# A nanobody against the urease accessory protein UreE

UreE target sequence: MQRVTSYLPAGTPSSNPIDRVELPHDLRHLRRKLLHLENGEMVMLDLKEPVLFANGDLLVREDGELIEIVAAPEKLFEIKPRNRLHLIELAWHLGNRHLSAQIEEERILILRDHVIRAMLEGLGATVTEVSEPFQPARGAYHAHGGHSHGHDHGHSHGHDHHDHSHD

Starting nanobody: EVQLVESGGGLVQPGGSLRLSCAASGRSISDYNMGWFRQAPGQEREFVALIYSKPKRTDYSDSAKGRFTISRDNAKNTVYLQMNSLKPEDTGVYFCAAFDSEKFGGEYWGQGTQVTVSS

In silico complex, binder last:
């Protein structure tokens, strides 16, 4: 079984990949995992640090062959603001609710949630359904892999998340 | 959904042999790639052997190649690891794993069985 200990970011000049693996965002935050490739082969991913892989990232096998990471399309809401200040306000509301969001210059993408859609439309956003790859923003606590970024003073999982958000 | 239970571990002298078994329940293993992994104290879990459902073939780590043999019996829903010429560095907890071949398929792990190779 081939082992993968490094990767090339998307857009790096390289040879053509010999295989690919298609994954949604929640399966692309990886450090060590057996990956089932499209050709039926398995590879052992074994990185020193966790990576949230993006579409087009290339896994480097120890034999030098390349495996393409493909971001699977996911059911998302596209959130369009009125202007740049409104975008910032919407992003703050989503972050205050601890929602995963892909924040772009002129839109935000989130996983579909009809309660959140109603809130965003009430705040004046235009919300539409799309099917696109999802690359949510990484939090400030990259080393914790799934823990809340506000918690490292506190020791307990999840406790400070609960309560102080304005609705 | 798939539960895996390892057995057959124990204490053995260097040069000895052990046969590990992994009994699966909940679902048939016939569509799963099945593997053995091990973990020494203070170390990360490492690959030992893999047996594919399709195509039918096996893979081994460099340390296992030539000494260990993985096999499966789909009728008994069981995977085996025959370990020969055991060395002290083979000491650790041995885990059975099942890898679903479906798109975004899950992986399932047993609780492990202890193998100790010492004189």
């Amino acid at each position: 079984m081939q082992r993968v200990t490094s990767y090339l970011p998307a857009g790096t000049p390289s040879s053509n990949p010999i295989d690919r693996v298609e994954l949604p965002h929640d399966l692309r935050h990886l450090r060590r995992k057996l990956l089932h490739l499209e050709n039926g082969e398995m590879v052992m991913l074994d990185l020193k640090e966790p990576v949230l892989f993006a579409n087009g990232d290339l896994l480097v096998r120890e034999d030098g062959e390349l495996i393409e990471i493909v971001a699977a399309p996911e059911k998302l809401f596209e959130i369009k603001p009125r202007n740049r200040l409104h975008l910032i306000e919407l992003a703050w509301h989503l972050g205050n609710r601890h929602l995963s969001a892909q924040i772009e210059e002129e839109r935000i993408l989130i996983l579909r949630d009809h309660v959140i859609r109603a809130m965003l439309e009430g705040l004046g956003a235009t919300v539409t359904e799309v099917s696109e790859p999802f690359q949510p923003a990484r939090g400030a606590y990259h080393a914790h892999g799934g823990h809340s970024h506000g918690h490292d003073h506190g020791h307990s999982h999840g406790h400070d998340h609960h309560d102080h958000s304005h609705d | 959904e798939v539960q895996l239970v390892e057995s057959g571990g124990g204490l053995v002298q260097p040069g000895g042999s052990l046969r590990l078994s992994c009994a699966a329940s909940g679902r048939s293993i016939s569509d799963y790639n099945m593997g053995w992994f091990r973990q020494a104290p203070g170390q990360e879990r490492e690959f030992v052997a893999l047996i594919y459902s399709k195509p039918k073939r096996t893979d081994y780590s460099d340390s296992a190649k030539g000494r260990f043999t993985i096999s499966r019996d789909n009728a008994k829903n069981t995977v085996y690891l025959q370990m020969n010429s055991l060395k002290p560095e083979d000491t650790g907890v041995y885990f059975c794993a099942a890898f679903d071949s479906e798109k975004f398929g899950g992986e399932y792990w047993g609780q492990g069985t202890q193998v100790t190779v010492s004189s």

The site lies mostly on strands of UreE. Target L34 and M42 offer a hydrophobic patch beside H36, while target L23, P24, L27 and A72 form another. The nanobody meets them with CDR2, CDR3 and part of its framework, and forms salt bridges to target E22, R31, R32, K33 and E41.

All structures and binding outcomes here are computer predictions, not measurements. Numbering runs sequentially along each chain, without an antibody scheme. Each mutant is built on and compared with the template, the best design so far, and every swap is in the binder.

## Around target M42 and E22

The first mutant combines N33D, F99H, S101R and K103E. Binder F99 rests on target L34 and M42, K103 pairs with target E22, and N33 and S101 only graze the surface. The swaps are predicted to destabilize the complex greatly, and no reliable pose emerges. A more polar ring on the hydrophobic patch and an acid facing target E22 may both contribute.

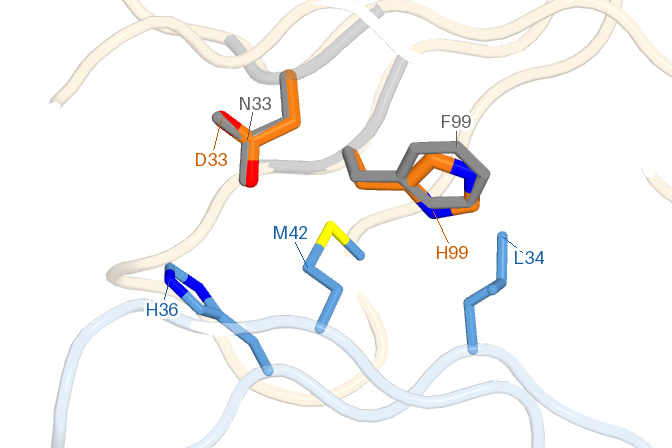
F99H and N33D overlaid on the template's pose, with old side chains gray, new ones orange, and target L34, H36 and M42 blue. Each close-up shows one of several predicted models, with close polar atoms joined by dashes; only those that persist from model to model count as bonds in the text.

L50V and D59G alter a leucine lying against target M42 and an aspartate hydrogen-bonded to the backbone of target M1. Strong destabilization is predicted, with the binder's placement uncertain. Valine may fall short of the methionine, and glycine has no side chain to offer.

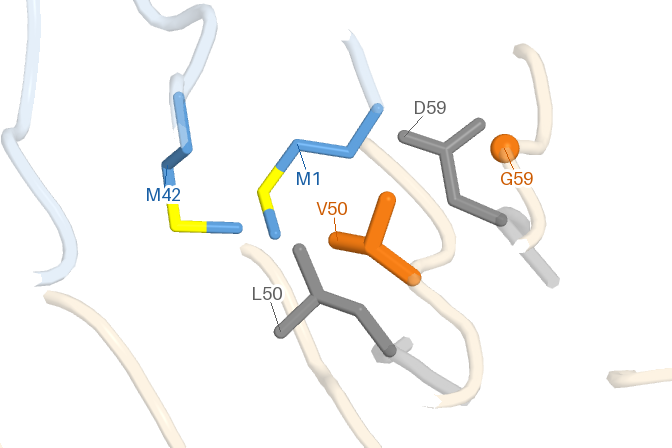
L50V and D59G beside target M1 and M42.

Next come Y52D, D59S and F104I. Binder Y52 contacts target E41 and M42, D59 holds target M1, and F104 covers the patch around target P24. This mutant is expected to destabilize the complex severely. It has no dependable pose, but losing two aromatic surfaces is a plausible cause.

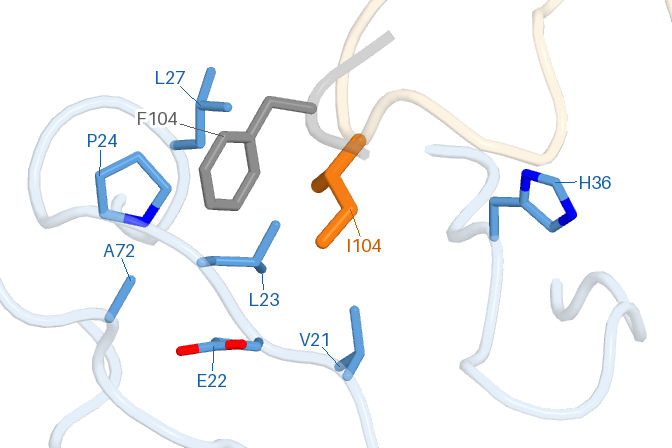
F104I overlaid on the template's pose, near target L23, P24, L27 and A72.

L50R, K103I and E107D replace a contact with target M42 and salt bridges to target E22 and K33, respectively. The predicted complex is far less stable, and its geometry is unresolved. Arginine may bring charge into a hydrophobic contact, though its effect cannot be separated from the others.

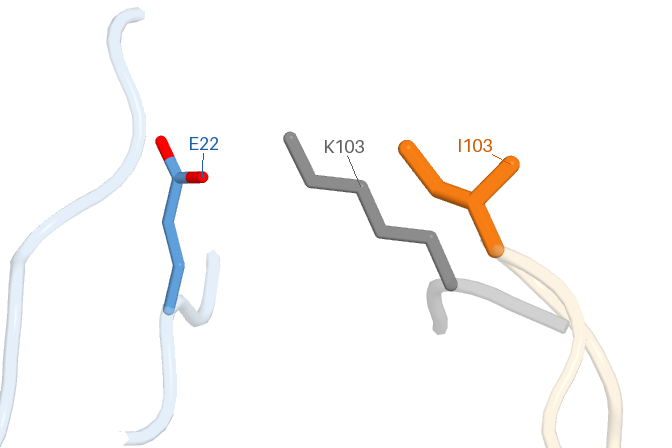
K103I overlaid on the template's pose, with target E22.

## Along the strand bearing target H36

S101K, F104Y, G105S and G106T all fall in CDR3. Binder S101 brushes target H36, F104 sits on the patch around target P24, and neither glycine has a lasting contact. Together the swaps are predicted to stabilize the complex, and this mutant becomes the template. K101 and S105 now lie against target H36, S105 hydrogen-bonds to its backbone, and Y104 adds target E22 to the old ring's contacts. T106 finds no steady partner. The wider contact area probably explains the gain.

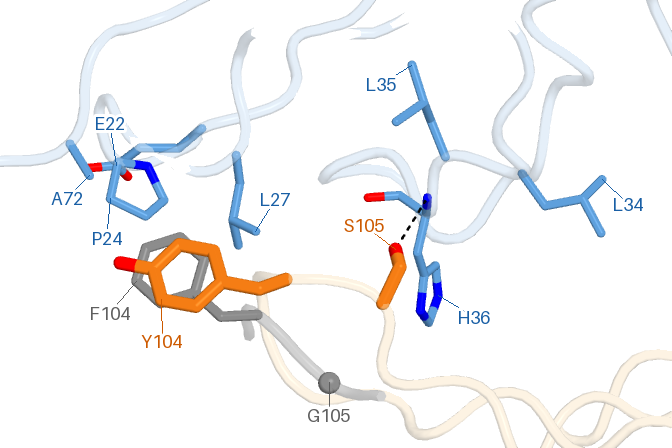
F104Y and G105S with target residues including E22, P24, L27 and H36.

N33Q, K101R and K103E change residues that touch target M42, H36 and E22, respectively. The prediction is a destabilized complex. Q33 and R101 both contact target H36, but the pose shifts, the salt bridge disappears, and binder Y52 loses its hydrogen bond to the backbone of target M42. Bulkier side chains or repulsion between binder E103 and target E22 could be responsible.

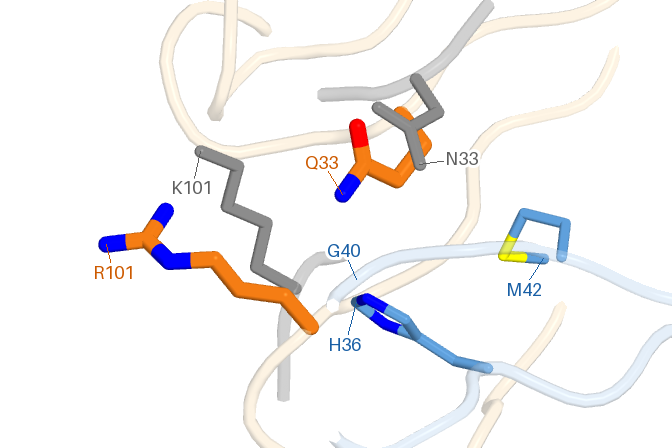
N33Q and K101R near target H36, G40 and M42.

F99I alone exchanges the ring resting on target L34 and M42 for a branched aliphatic group. The swap is computed to stabilize the complex and enters the template. I99 keeps both partners. Binder K101 gains a hydrogen bond to the backbone of target E38, while S105 gains a backbone hydrogen bond to target K33 and moves its packing from target H36 to L35. The smaller hydrophobe seems to let CDR3 settle along the strand.

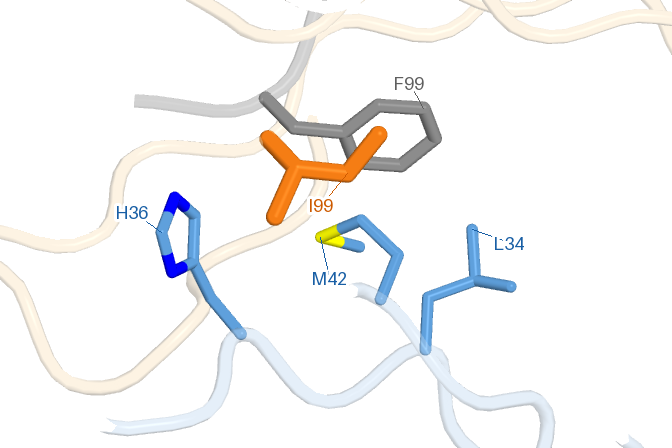
F99I with target L34, H36 and M42.

N33S and S53R follow. Binder N33 by now hydrogen-bonds to target H36 and leans on target M42, whereas S53 has no regular partner. Stabilization is predicted, and both swaps are kept. S33 preserves the hydrogen bond, R53 makes no lasting contact, and K101 picks up packing against target E38. These small changes do not clearly explain the gain.

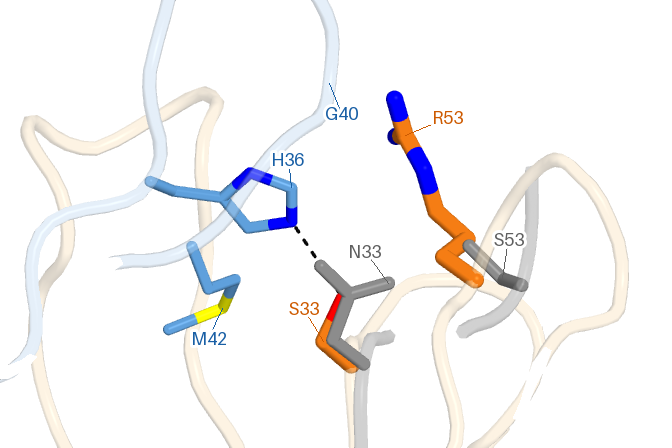
N33S and S53R with target H36, G40 and M42.

## The aromatic contacts of CDR2 and CDR3

L50V, Y52E and Y104N affect both hydrophobic patches: binder L50 and Y52 meet target M42, Y52 also touches target G40 and E41, and Y104 covers the area around target P24. A large predicted destabilization follows, with no trustworthy pose. Smaller or polar groups probably cover these patches poorly, and E52 may repel target E41.

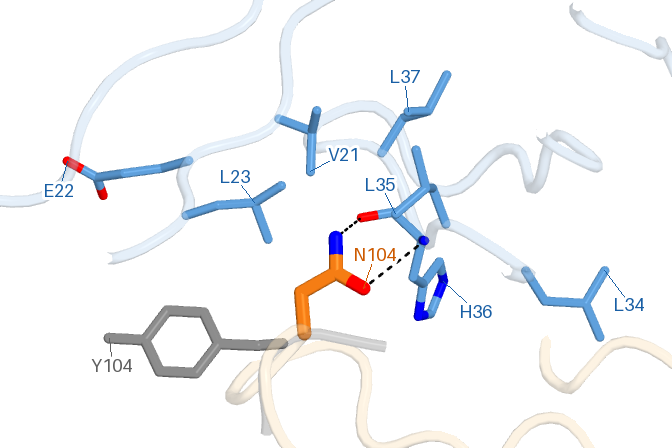
Y104N with target residues including E22, L23, L34 and H36.

K56G, K103A and E107Y come together. Neither lysine holds a steady contact in this template, while binder E107 lies on target K33 and L34, forming a salt bridge with the former and a hydrogen bond to the latter's backbone. The mutant is predicted to stabilize the complex and takes over as template. Y107 retains the packing and hydrogen bond without the salt bridge, A103 grazes target L27, and G56 stays unengaged. Elsewhere, binder F47 reaches target M44 and binder E44 no longer sits near the like charge of target D46, although Y52 loses its hydrogen bond and its contact with target E41. The framework changes may outweigh those losses.

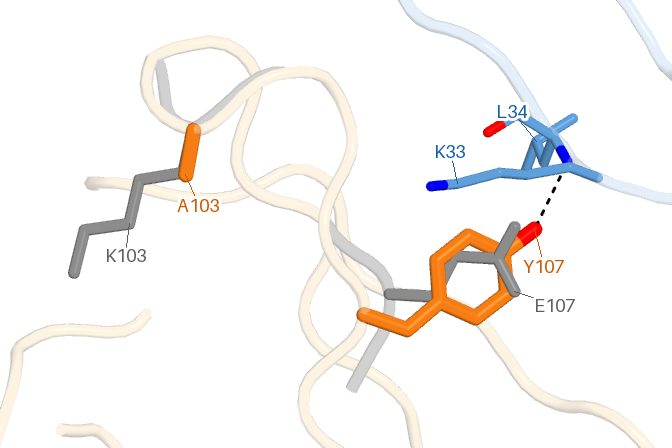
E107Y and K103A with target K33 and L34.

S33V, Y52W, K101T and Y107F alter a ring on target M42 and three hydrogen-bonding residues: S33 bonds to target H36, K101 to the backbone of target L37 and E38, and Y107 to that of target L34. The complex is sharply destabilized in the prediction, and the binder cannot be placed with confidence. Lost polar contacts and tryptophan's bulk are possible causes.

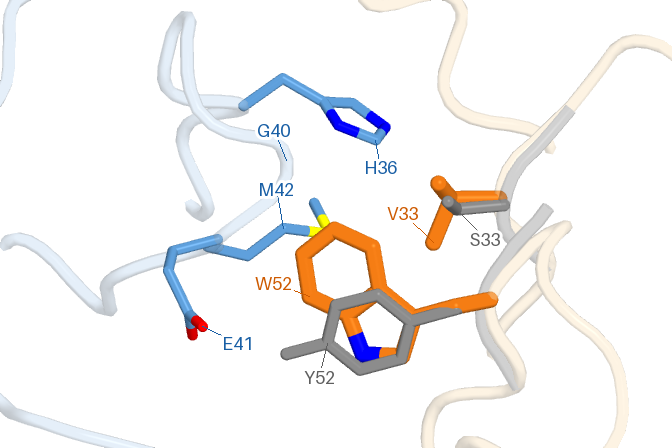
Y52W and S33V overlaid on the template's pose, near target H36, G40, E41 and M42.

In the mutant carrying Y52G, R57H, I99G and Y107G, the outgoing arginine pairs with target E41, and the other three residues cover target K33, L34 and M42. These swaps are expected to destabilize the complex heavily. No clear pose remains, plausibly because three glycines strip away so much packing surface.

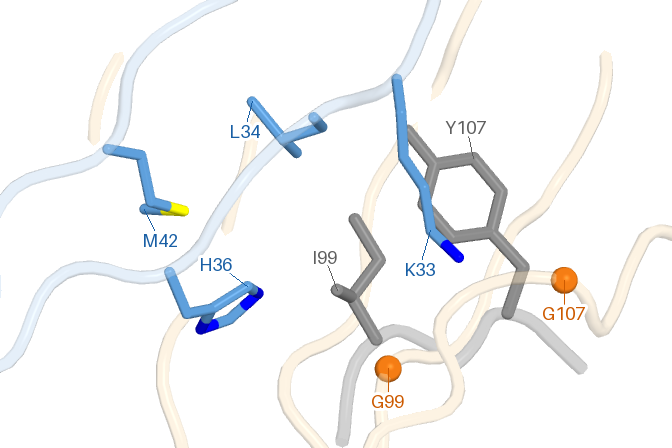
I99G and Y107G with target K33, L34, H36 and M42.

Y104M and Y107F exchange the tyrosines on the target's P24 patch and on its K33 and L34, respectively. Predicted stability falls steeply, leaving the new contacts uncertain. The ring at 104 or either hydroxyl may matter, but the pair does not show which.

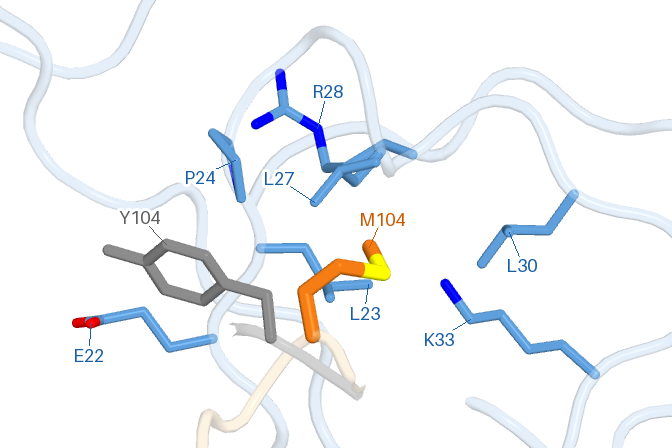
Y104M overlaid on the template's pose, near target E22, L23, P24 and L27.

## The L34 and M42 patch and its surroundings

S33A, L50S and D100L replace a hydrogen-bond partner of target H36, a leucine on target M42, and an aspartate that skims target H36. Major destabilization is computed, without a credible pose. Losing the hydrogen bond and the leucine's hydrophobic cover could account for it.

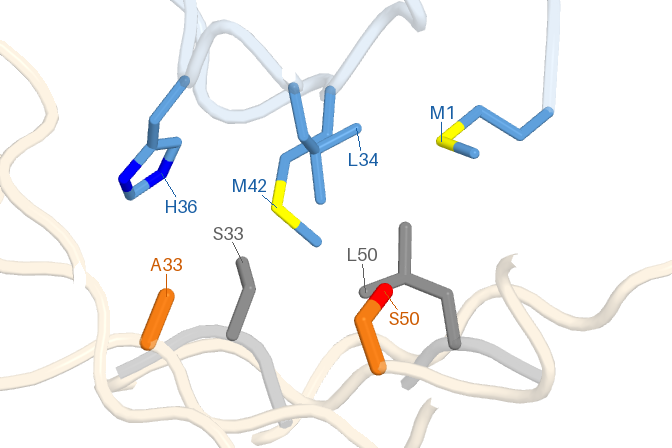
L50S and S33A with target M1, L34, H36 and M42.

Y32L and E102K change two residues with no persistent target contact. Predicted stability is essentially unchanged, so the template stays. Neither new residue engages UreE, which likely explains the tolerance.

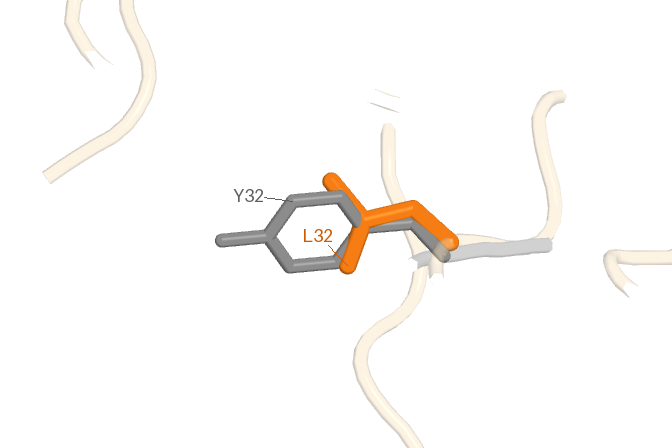
Y32L, with no target residue near enough to be drawn.

I99V, D100T and T106I act on CDR3, where I99 rests on target L34 and M42, D100 skims target H36, and T106 brushes target L27 and K33. The combination is predicted to destabilize the complex greatly, and no pose is convincing. Valine may be too small for the patch, or the other swaps may reshape the loop.

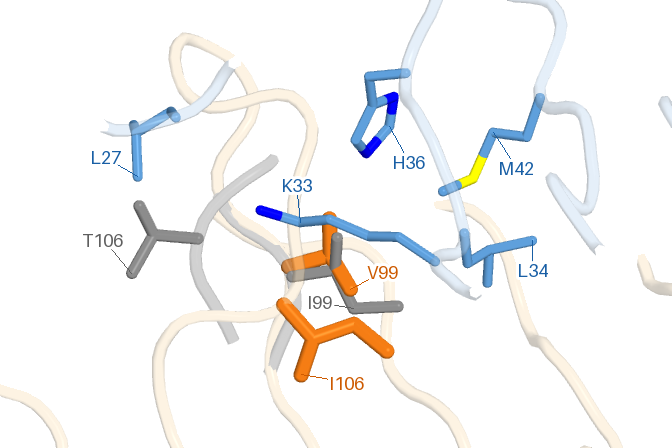
I99V and T106I overlaid on the template's pose, with target L27, K33, L34, H36 and M42.

## The whole interface

The best design is the template carrying N33S, S53R, K56G, F99I, S101K, K103A, F104Y, G105S, G106T and E107Y. Its complex is predicted to be far more stable than the starting one, with moderate confidence in the modelled interface.

Final nanobody: EVQLVESGGGLVQPGGSLRLSCAASGRSISDYSMGWFRQAPGQEREFVALIYRKPGRTDYSDSAKGRFTISRDNAKNTVYLQMNSLKPEDTGVYFCAAIDKEAYSTYYWGQGTQVTVSS

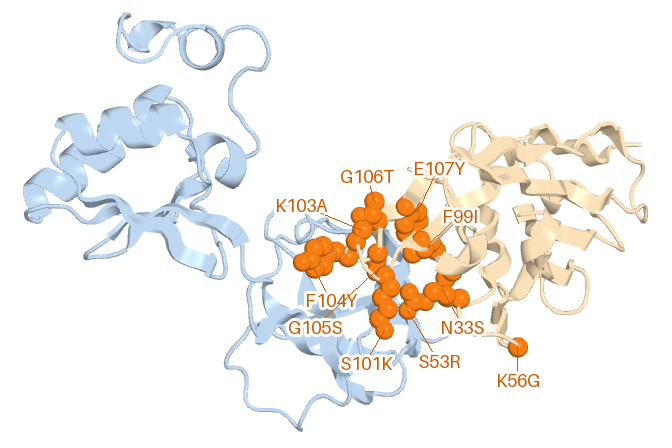
The final complex, with the target pale blue, the binder pale orange, and side chains that differ from the start as orange spheres.

The predictions favor hydrophobic cover for target L34 and M42, supplied by binder F37, L50, Y52 and I99. The preference for isoleucine over phenylalanine at 99 is the only one tested in isolation. They also favor an aromatic ring at 104 on the target's P24 patch, tyrosine at 107 against target K33 and L34, and hydrogen bonds from S33, K101 and S105 along target K33 to E38. Charged anchors persist at the edges: binder E44 with target R31 and R32, R57 with target E41, and D59 with target M1.

Combinations that replace binder L50 or Y52, remove the ring at 104, put a polar or smaller residue in place of I99, or bring an acid to 103 are predicted to fare poorly. The salt bridges from 103 and 107 appear dispensable, so this target seems to ask chiefly for well-fitted packing and hydrogen bonds to its backbone.